User: The target is a PadR family DNA-binding transcriptional regulator from Bacteroidota, possibly just one domain of it.

Target sequence: MSSSKLLKGSLATIVLRLLEENDRMYGYEITQKVKELTAGEFKITEGALYPTLHKLEAEGLLTTETQPVDGRVRKYYSLTKEGNAAARSKVTELEEFIISLQKVLNPKLGLG

Starting minibinder: QEEKKMTKAEKLKELKEMREALLRAIAVVRRLLKRSGGSGSEIIQFVAFLYIAVLIVVNKKIKELQ

Predicted complex (target, then binder):
Amino acid sequence: MSSSKLLKGSLATIVLRLLEENDRMYGYEITQKVKELTAGEFKITEGALYPTLHKLEAEGLLTTETQPVDGRVRKYYSLTKEGNAAARSKVTELEEFIISLQKVLNPKLGLG
Amino acid sequence: QEEKKMTKAEKLKELKEMREALLRAIAVVRRLLKRSGGSGSEIIQFVAFLYIAVLIVVNKKIKELQ
Repeated sequence: MSSSKLLKGSLATIVLRLLEENDRMYGYEITQKVKELTAGEFKITEGALYPTLHKLEAEGLLTTETQPVDGRVRKYYSLTKEGNAAARSKVTELEEFIISLQKVLNPKLGLG
Repeated sequence: QEEKKMTKAEKLKELKEMREALLRAIAVVRRLLKRSGGSGSEIIQFVAFLYIAVLIVVNKKIKELQ
């Protein structure tokens, strides 16, 4: 699997999971949430985020709505029914990975 | 010989330790991404996003156990 495909899949997973937790979000809000979750260490670039949002919307996993906010038009993203199913499938995959990661990161020091 | 399967409380502790390790790893990866100047940056970015995706799921698991 190419690194480019893995990168895009990982960001899509982040977006799907955040929208599962947060009803709806606009683009900047997503970047800020990632920054909060990473204790200020990481912010998704707009150059990576917006193409991913567009792809997910085109695939039918996201829907959008717009509303005026502070004299601007703000585009909110939320999950479709299909998007929720995709998010849960990705969570299941990551849960198995987490279990494996715990064994590696905390091997209980079997150094005896 | 081997310890028994983890209790709920032990599982929560391990998840919290994993969360902290992930935050530290993300900080390292961000620094590497900053220094790479593009070379290898897609792989470094992949690692960052993978860690973030895992972190989000770990946070969910912690929330469910509390």

Model: All structures here are computer models, and the effects on binding are predicted from them, not measured.

User: The first round swaps E14->L in the binder's first helix and N59->M in its second. What happens?

Model: Predicted binding is far stronger, and this design becomes the incumbent. The starting binder has no reliable placement on the target, whereas now L14 rests against target Q102 and M59 against target L37. Trading polar side chains for greasy ones plausibly helps both helices settle, though neither swap is tested alone.

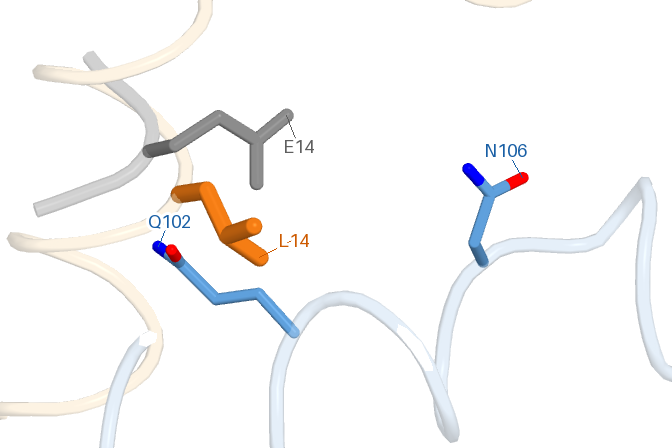
E14->L near target Q102 and N106, with the old side chain gray, the new one orange and target residues blue. Here and below, any dashes link polar atoms that lie close in one sampled model; some don't hold up in repeat predictions, and the text doesn't count them.

User: What about L23->I and R30->L in helix 1, with K61->P in helix 2?

Model: The variant underperforms badly in silico, with no dependable docking. In the incumbent, L23 touches target T38, R30 hydrogen-bonds to the backbone of target E41, and K61 lies against target E95. Leucine's side chain cannot make that hydrogen bond, and proline disrupts helices, so there is more than one suspect.

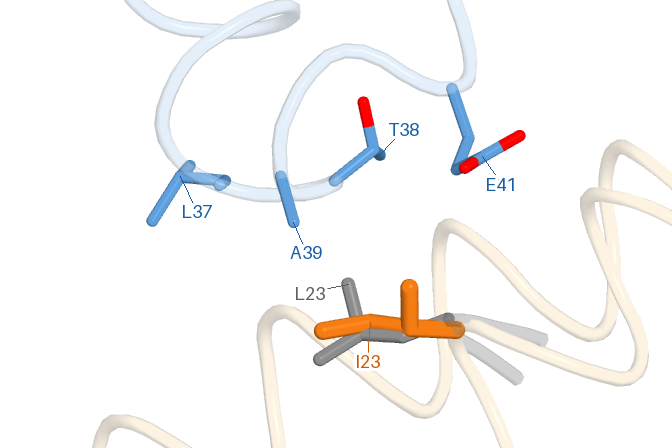
L23->I beside target L37, T38, A39 and E41.

User: And Q1->P, at the binder's N-terminus?

Model: Predicted affinity is essentially unchanged, so the incumbent stays. Q1 only grazes target K108, and P1 makes no lasting contact. This loop position seems to have little to lose.

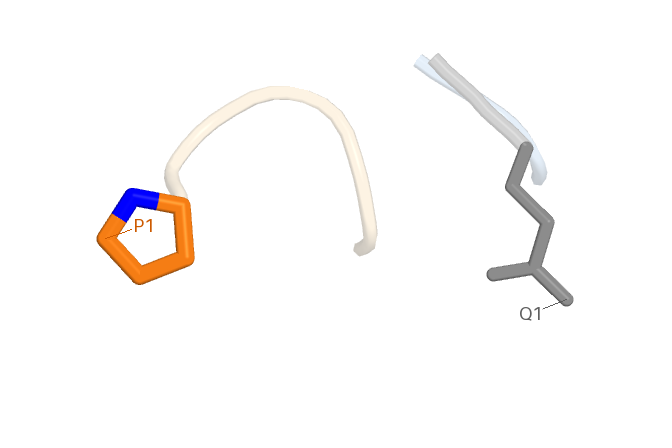
Q1->P, with the old binder laid onto the new pose and no target residue near enough to draw.

User: How do F49->Y and K60->D fare, both in helix 2?

Model: They leave predicted binding about level and are not kept. F49 nestles among target S10, L11, F42, I44 and A48, and tyrosine retains a ring there but lets go of I44 and A48. K60 touches target R17 and V91 and forms a salt bridge with E95, while D60 pairs with R17 instead. With opposite charges nearby, either sign may find a partner.

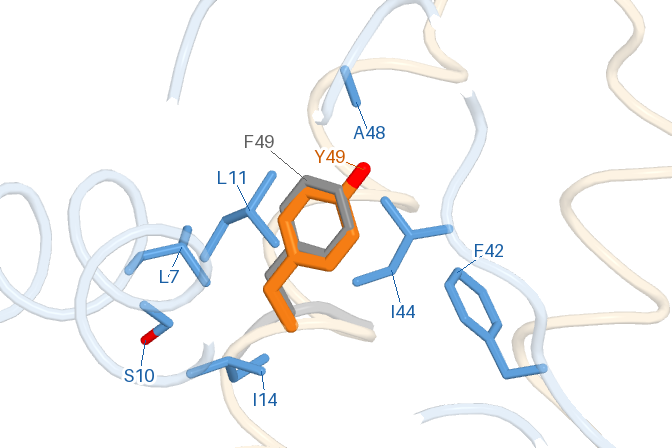
F49->Y among target L7, S10, L11, I14, F42, I44 and A48.

User: Next, A27->N in helix 1 and V58->F in helix 2?

Model: Predicted affinity is much lower, and the model cannot place the binder with any certainty. A27 sits against target E41 and V58 against target I98. Both replacements are bigger and may crowd close-fitting spots, but their effects cannot be separated.

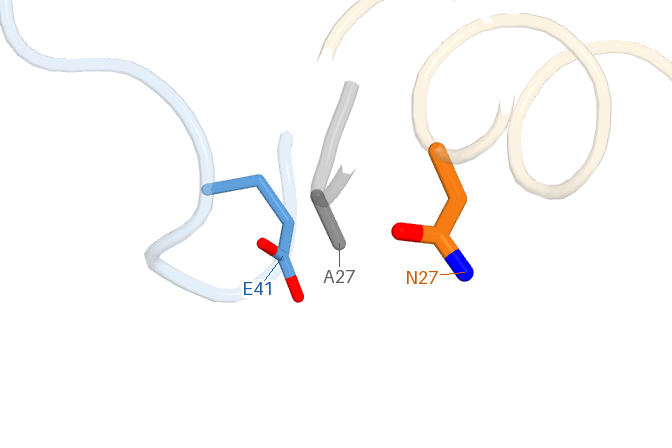
A27->N next to target E41.

User: What do F49->I and K63->G do in helix 2?

Model: Together they are predicted to diminish binding sharply, leaving no clear binding mode. Isoleucine removes the ring that fills the pocket around target L11 and F42. Glycine gives up K63's salt bridge to target E21 and tends to loosen a helix. Either could be responsible.

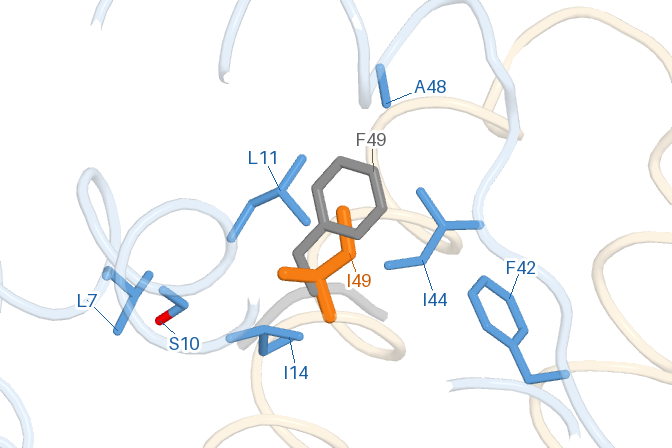
F49->I at the pocket lined by target L11, F42, I44 and A48.

User: And L55->F with V58->L, in the same helix?

Model: Predicted binding is far weaker. Binder position 55 moves from target T38 to L37, L58 still meets target I98, and binder M18 picks up target L101 and L105. Those contacts do not explain the drop, though the added bulk may fit poorly.

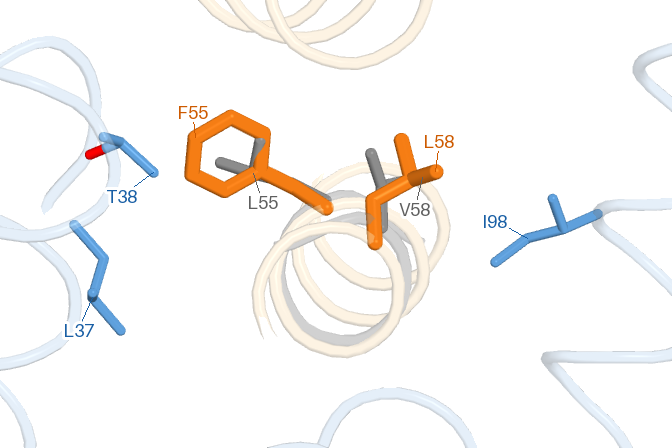
L55->F and V58->L facing target L37, T38 and I98.

User: Suppose R30->N in helix 1 comes with F49->Y and M59->L in helix 2?

Model: The variant performs about as well as the incumbent in silico and does not replace it. N30 preserves the hydrogen bond to target E41's backbone, while leaning on F42 rather than E41. Y49 touches target L7, L11, I14 and F42, and L59 covers target L37 as methionine does. Binder I26 loses target F42, but each swapped position seems to keep its basic role.

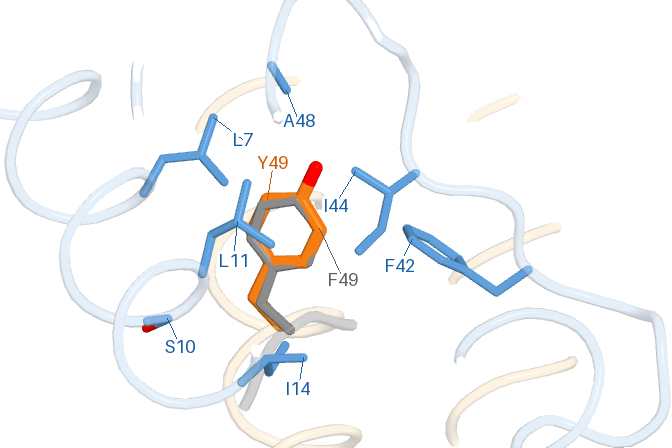
F49->Y with target L7, S10, L11, I14 and F42.

User: What about F46->M alone, in helix 2?

Model: It is predicted to boost binding, and the variant becomes the incumbent. F46 contacts only target L7, whereas M46 reaches both L7 and K8. A flexible methionine probably follows this surface, including the hydrocarbon part of the lysine, better than a rigid ring.

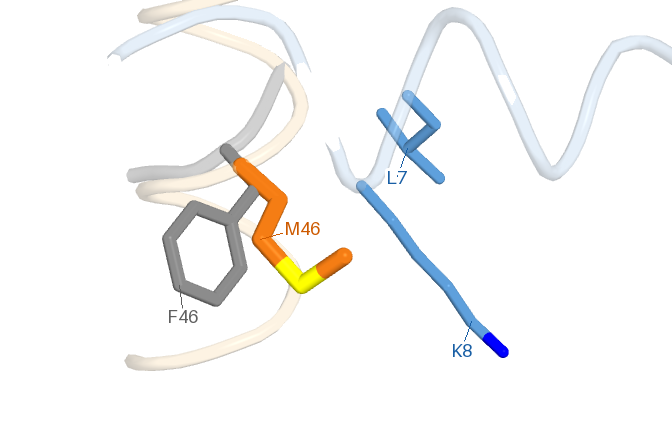
F46->M against target L7 and K8.

User: And I56->M, further along that helix?

Model: Predicted affinity holds steady, and I56 stays. Isoleucine lies against target I14, R17 and L37, and methionine keeps these while adding L18. Either hydrophobic side chain appears adequate, and the longer reach brings no evident benefit.

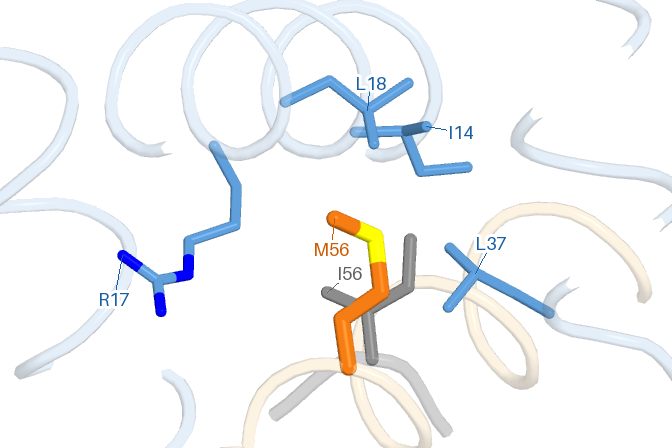
I56->M among target I14, R17, L18 and L37.

User: How about M6->L, in the binder's N-terminal loop?

Model: There is no real change in predicted binding, so M6 remains. Both side chains rest on target L109, a greasy contact that either seems able to supply.

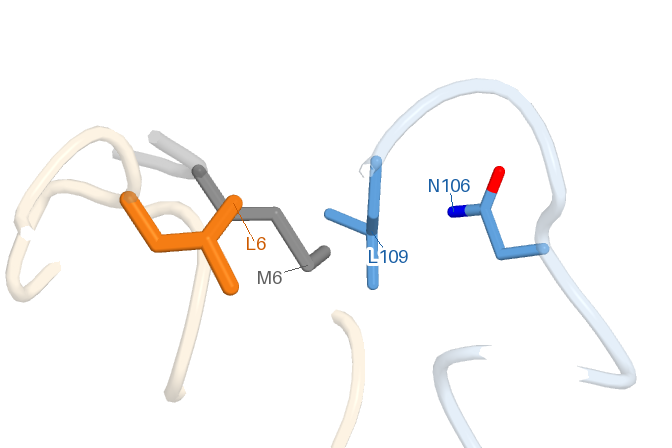
M6->L near target N106 and L109.

User: What does L23->M do in helix 1?

Model: It ties with the incumbent in silico and is set aside. M23 keeps leucine's contact with target T38 and extends to A39, but binder I26 loses target F42 and binder L55 loses T38. The gain and losses may cancel.

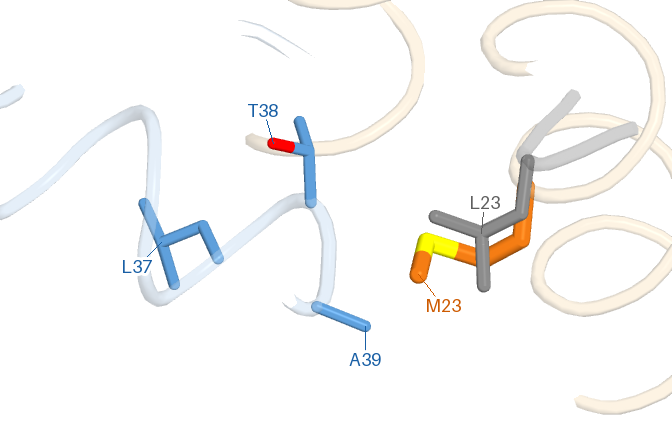
L23->M beside target L37, T38 and A39.

User: Now I56->K and K61->R, both in helix 2?

Model: Predicted affinity falls steeply, and the binder has no settled position. K61->R conserves the charge beside target E95. I56->K, however, puts a positive charge against target I14, L37 and the already positive R17. That makes it the likelier culprit, though it is not tested alone.

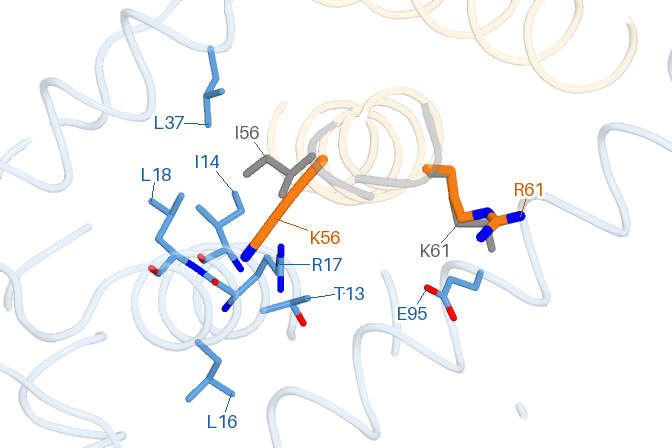
I56->K and K61->R, with the variant laid onto the earlier pose, near target I14, R17, L37 and E95.

User: What about E3->M in the loop, R30->K in helix 1 and V58->W in helix 2?

Model: This combination underperforms the incumbent by a wide margin in silico. Position 3 stays clear of the target, and K30 keeps the hydrogen bond to target E41's backbone. W58 spans target I98 and Q102, while binder M18 loses I98 and binder K61 gains a salt bridge to target E95. Tryptophan may be crowding M18 out. Phenylalanine and leucine at 58 also appear in poor variants, though always alongside other swaps.

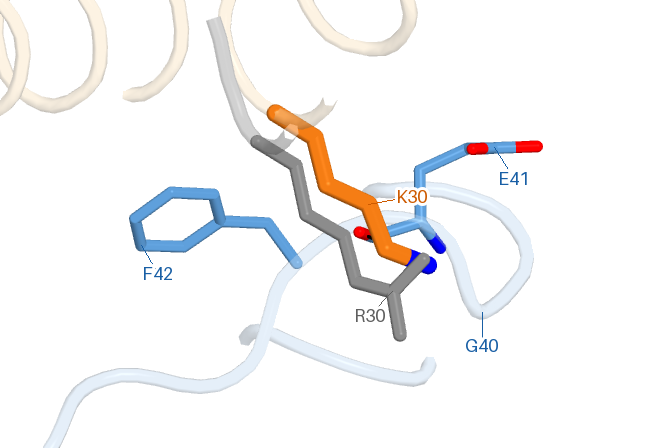
R30->K beside target G40, E41 and F42.

User: And A27->R in helix 1, with A53->Y and L55->I in helix 2?

Model: These are predicted to diminish binding greatly. R27 adds a salt bridge to target E41, and I55 moves from target T38 to L37. A53 only brushes target S10, I14 and L94, whereas Y53 presses on T13, I14, R17 and L94. The binder shifts, gaining contacts with target S3, S4 and A39, but its M18, L33 and M46 lose target I98, F42 and K8 respectively. A large ring in an alanine's space may be levering it out of place.

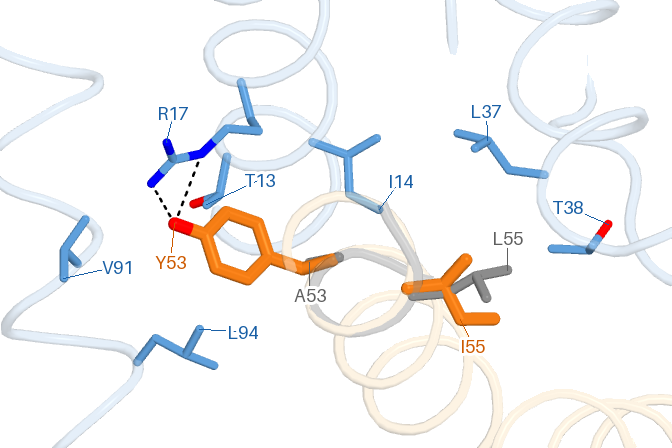
A53->Y and L55->I, with the old binder laid onto the new pose, near target T13, I14, R17, L37, T38 and L94.

User: How does Q1->P in the loop fare with K61->M in helix 2?

Model: Predicted binding is stronger, and both swaps enter the incumbent. K61 lies against target E95, while M61 also reaches I98, where an uncharged, greasy side chain should fit well. In addition, binder M6 gains target Q102 and N106, and binder K11 forms a backbone hydrogen bond with Q102. P1 still has no lasting contact and is neutral alone in an earlier round, so K61->M is the probable source of the gain.

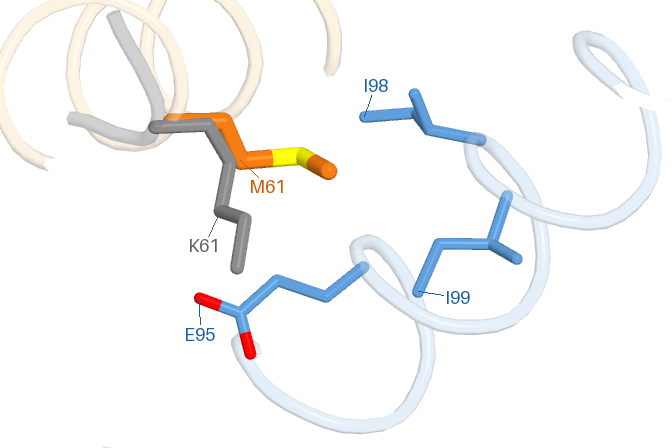
K61->M by target E95, I98 and I99.

User: What about E3->Y in the loop, L14->Y in helix 1 and L50->F in helix 2?

Model: The trio outperforms the incumbent in silico and takes its place. Unlike the detached E3, Y3 rests on target I99 and makes a backbone hydrogen bond with Q102, as P1 now does too. Y14 keeps leucine's contact with target Q102, gives up L105, and hydrogen-bonds to the backbone of I98 and Q102. F50 adds target F97 to L6 and L7. Meanwhile, binder K11 and L15 release Q102, and M6 releases N106. Each new ring plausibly helps, but none can be singled out.

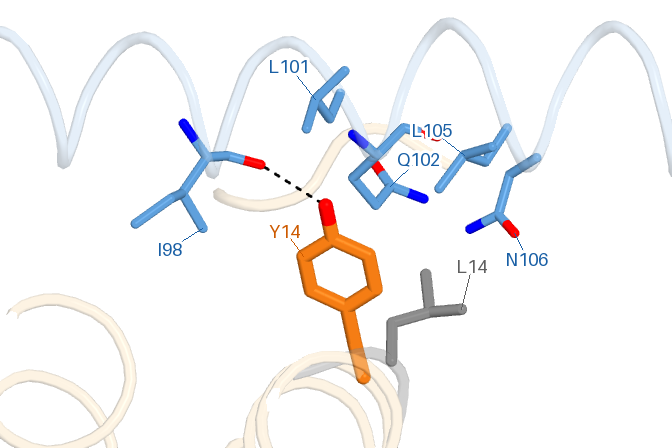
L14->Y near target I98, L101, Q102, L105 and N106.

User: And L15->E in helix 1, with V57->I and M59->I in helix 2?

Model: Predicted affinity is far lower, and no trustworthy complex emerges. In the incumbent, L15 skims target I98, V57 is enclosed by target V91, L94, E95 and I98, and M59 covers target L37. A charge near I98, extra bulk at 57 or a stiffer branched residue at 59 could each hurt.

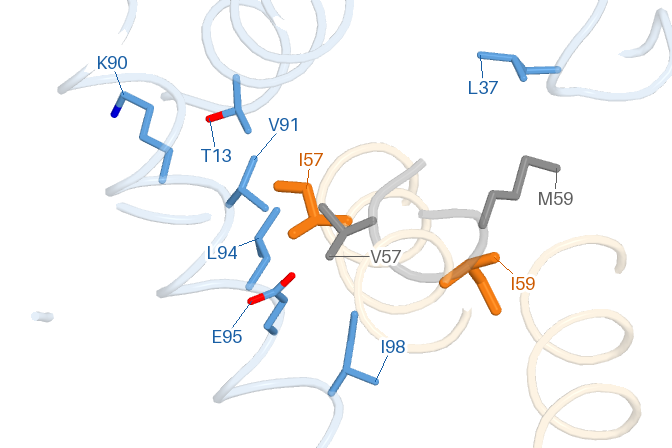
V57->I and M59->I, with the variant laid onto the earlier pose, near target L37, V91, L94, E95 and I98.

User: What happens with Y14->P in helix 1, plus F49->W and K60->D in helix 2?

Model: Predicted binding is weaker, so the incumbent stands. P14 still touches target Q102 but lacks tyrosine's hydrogen bonds, and binder P1, Y3 and M6 lose their links to Q102. W49 keeps target S10, L11 and A48 but misses I14, F42 and I44. D60 again trades a salt bridge to target E95 for one to R17. Since that swap appears in an earlier neutral round, the proline and tryptophan are the stronger suspects.

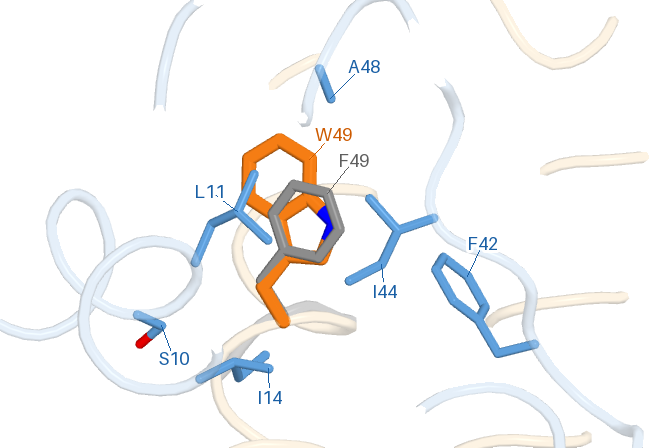
F49->W with target S10, L11, I14, F42, I44 and A48.

User: Which design comes out best overall?

Model: The one carrying Q1->P, E3->Y, E14->Y, F46->M, L50->F, N59->M and K61->M. Its predicted binding is far stronger than the starting design's, and its interface is modelled with confidence.

Final sequence: PEYKKMTKAEKLKYLKEMREALLRAIAVVRRLLKRSGGSGSEIIQMVAFFYIAVLIVVMKMIKELQ

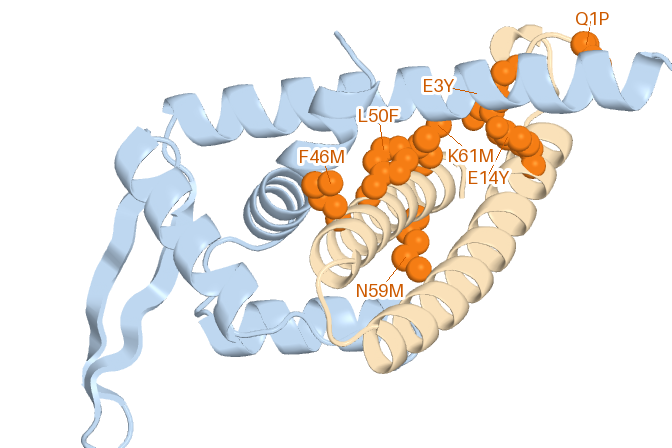
The final complex, with the target pale blue, the binder pale orange and side chains that differ from the start as orange spheres.

User: So what does this target want from a binder?

Model: The predictions favor a largely hydrophobic helix 2 as the core. Binder F49 fills the pocket around target L11, I14 and F42, where tyrosine also seems tolerated. Flexible M46 suits target L7 and K8, and F50 reaches F97. Binder I52, I56 and M59 cover the target's I14 and L37 region, V57 and M61 meet the stretch around E95 and I98, and K60 pairs with E95.

On the flanks, the models favor a hydrogen-bond donor at binder position 30 for target E41's backbone, and greasy residues at 18, 23 and 26. The best design also has tyrosines at 3 and 14, engaging the target around I99 and Q102.

The predictions argue against enlarging binder positions 27, 53, 57 or 58, putting a charge at 56, changing the ring at 49 to isoleucine or tryptophan, and placing proline or glycine in the helices. These warnings all come from combined swaps, so each is tentative.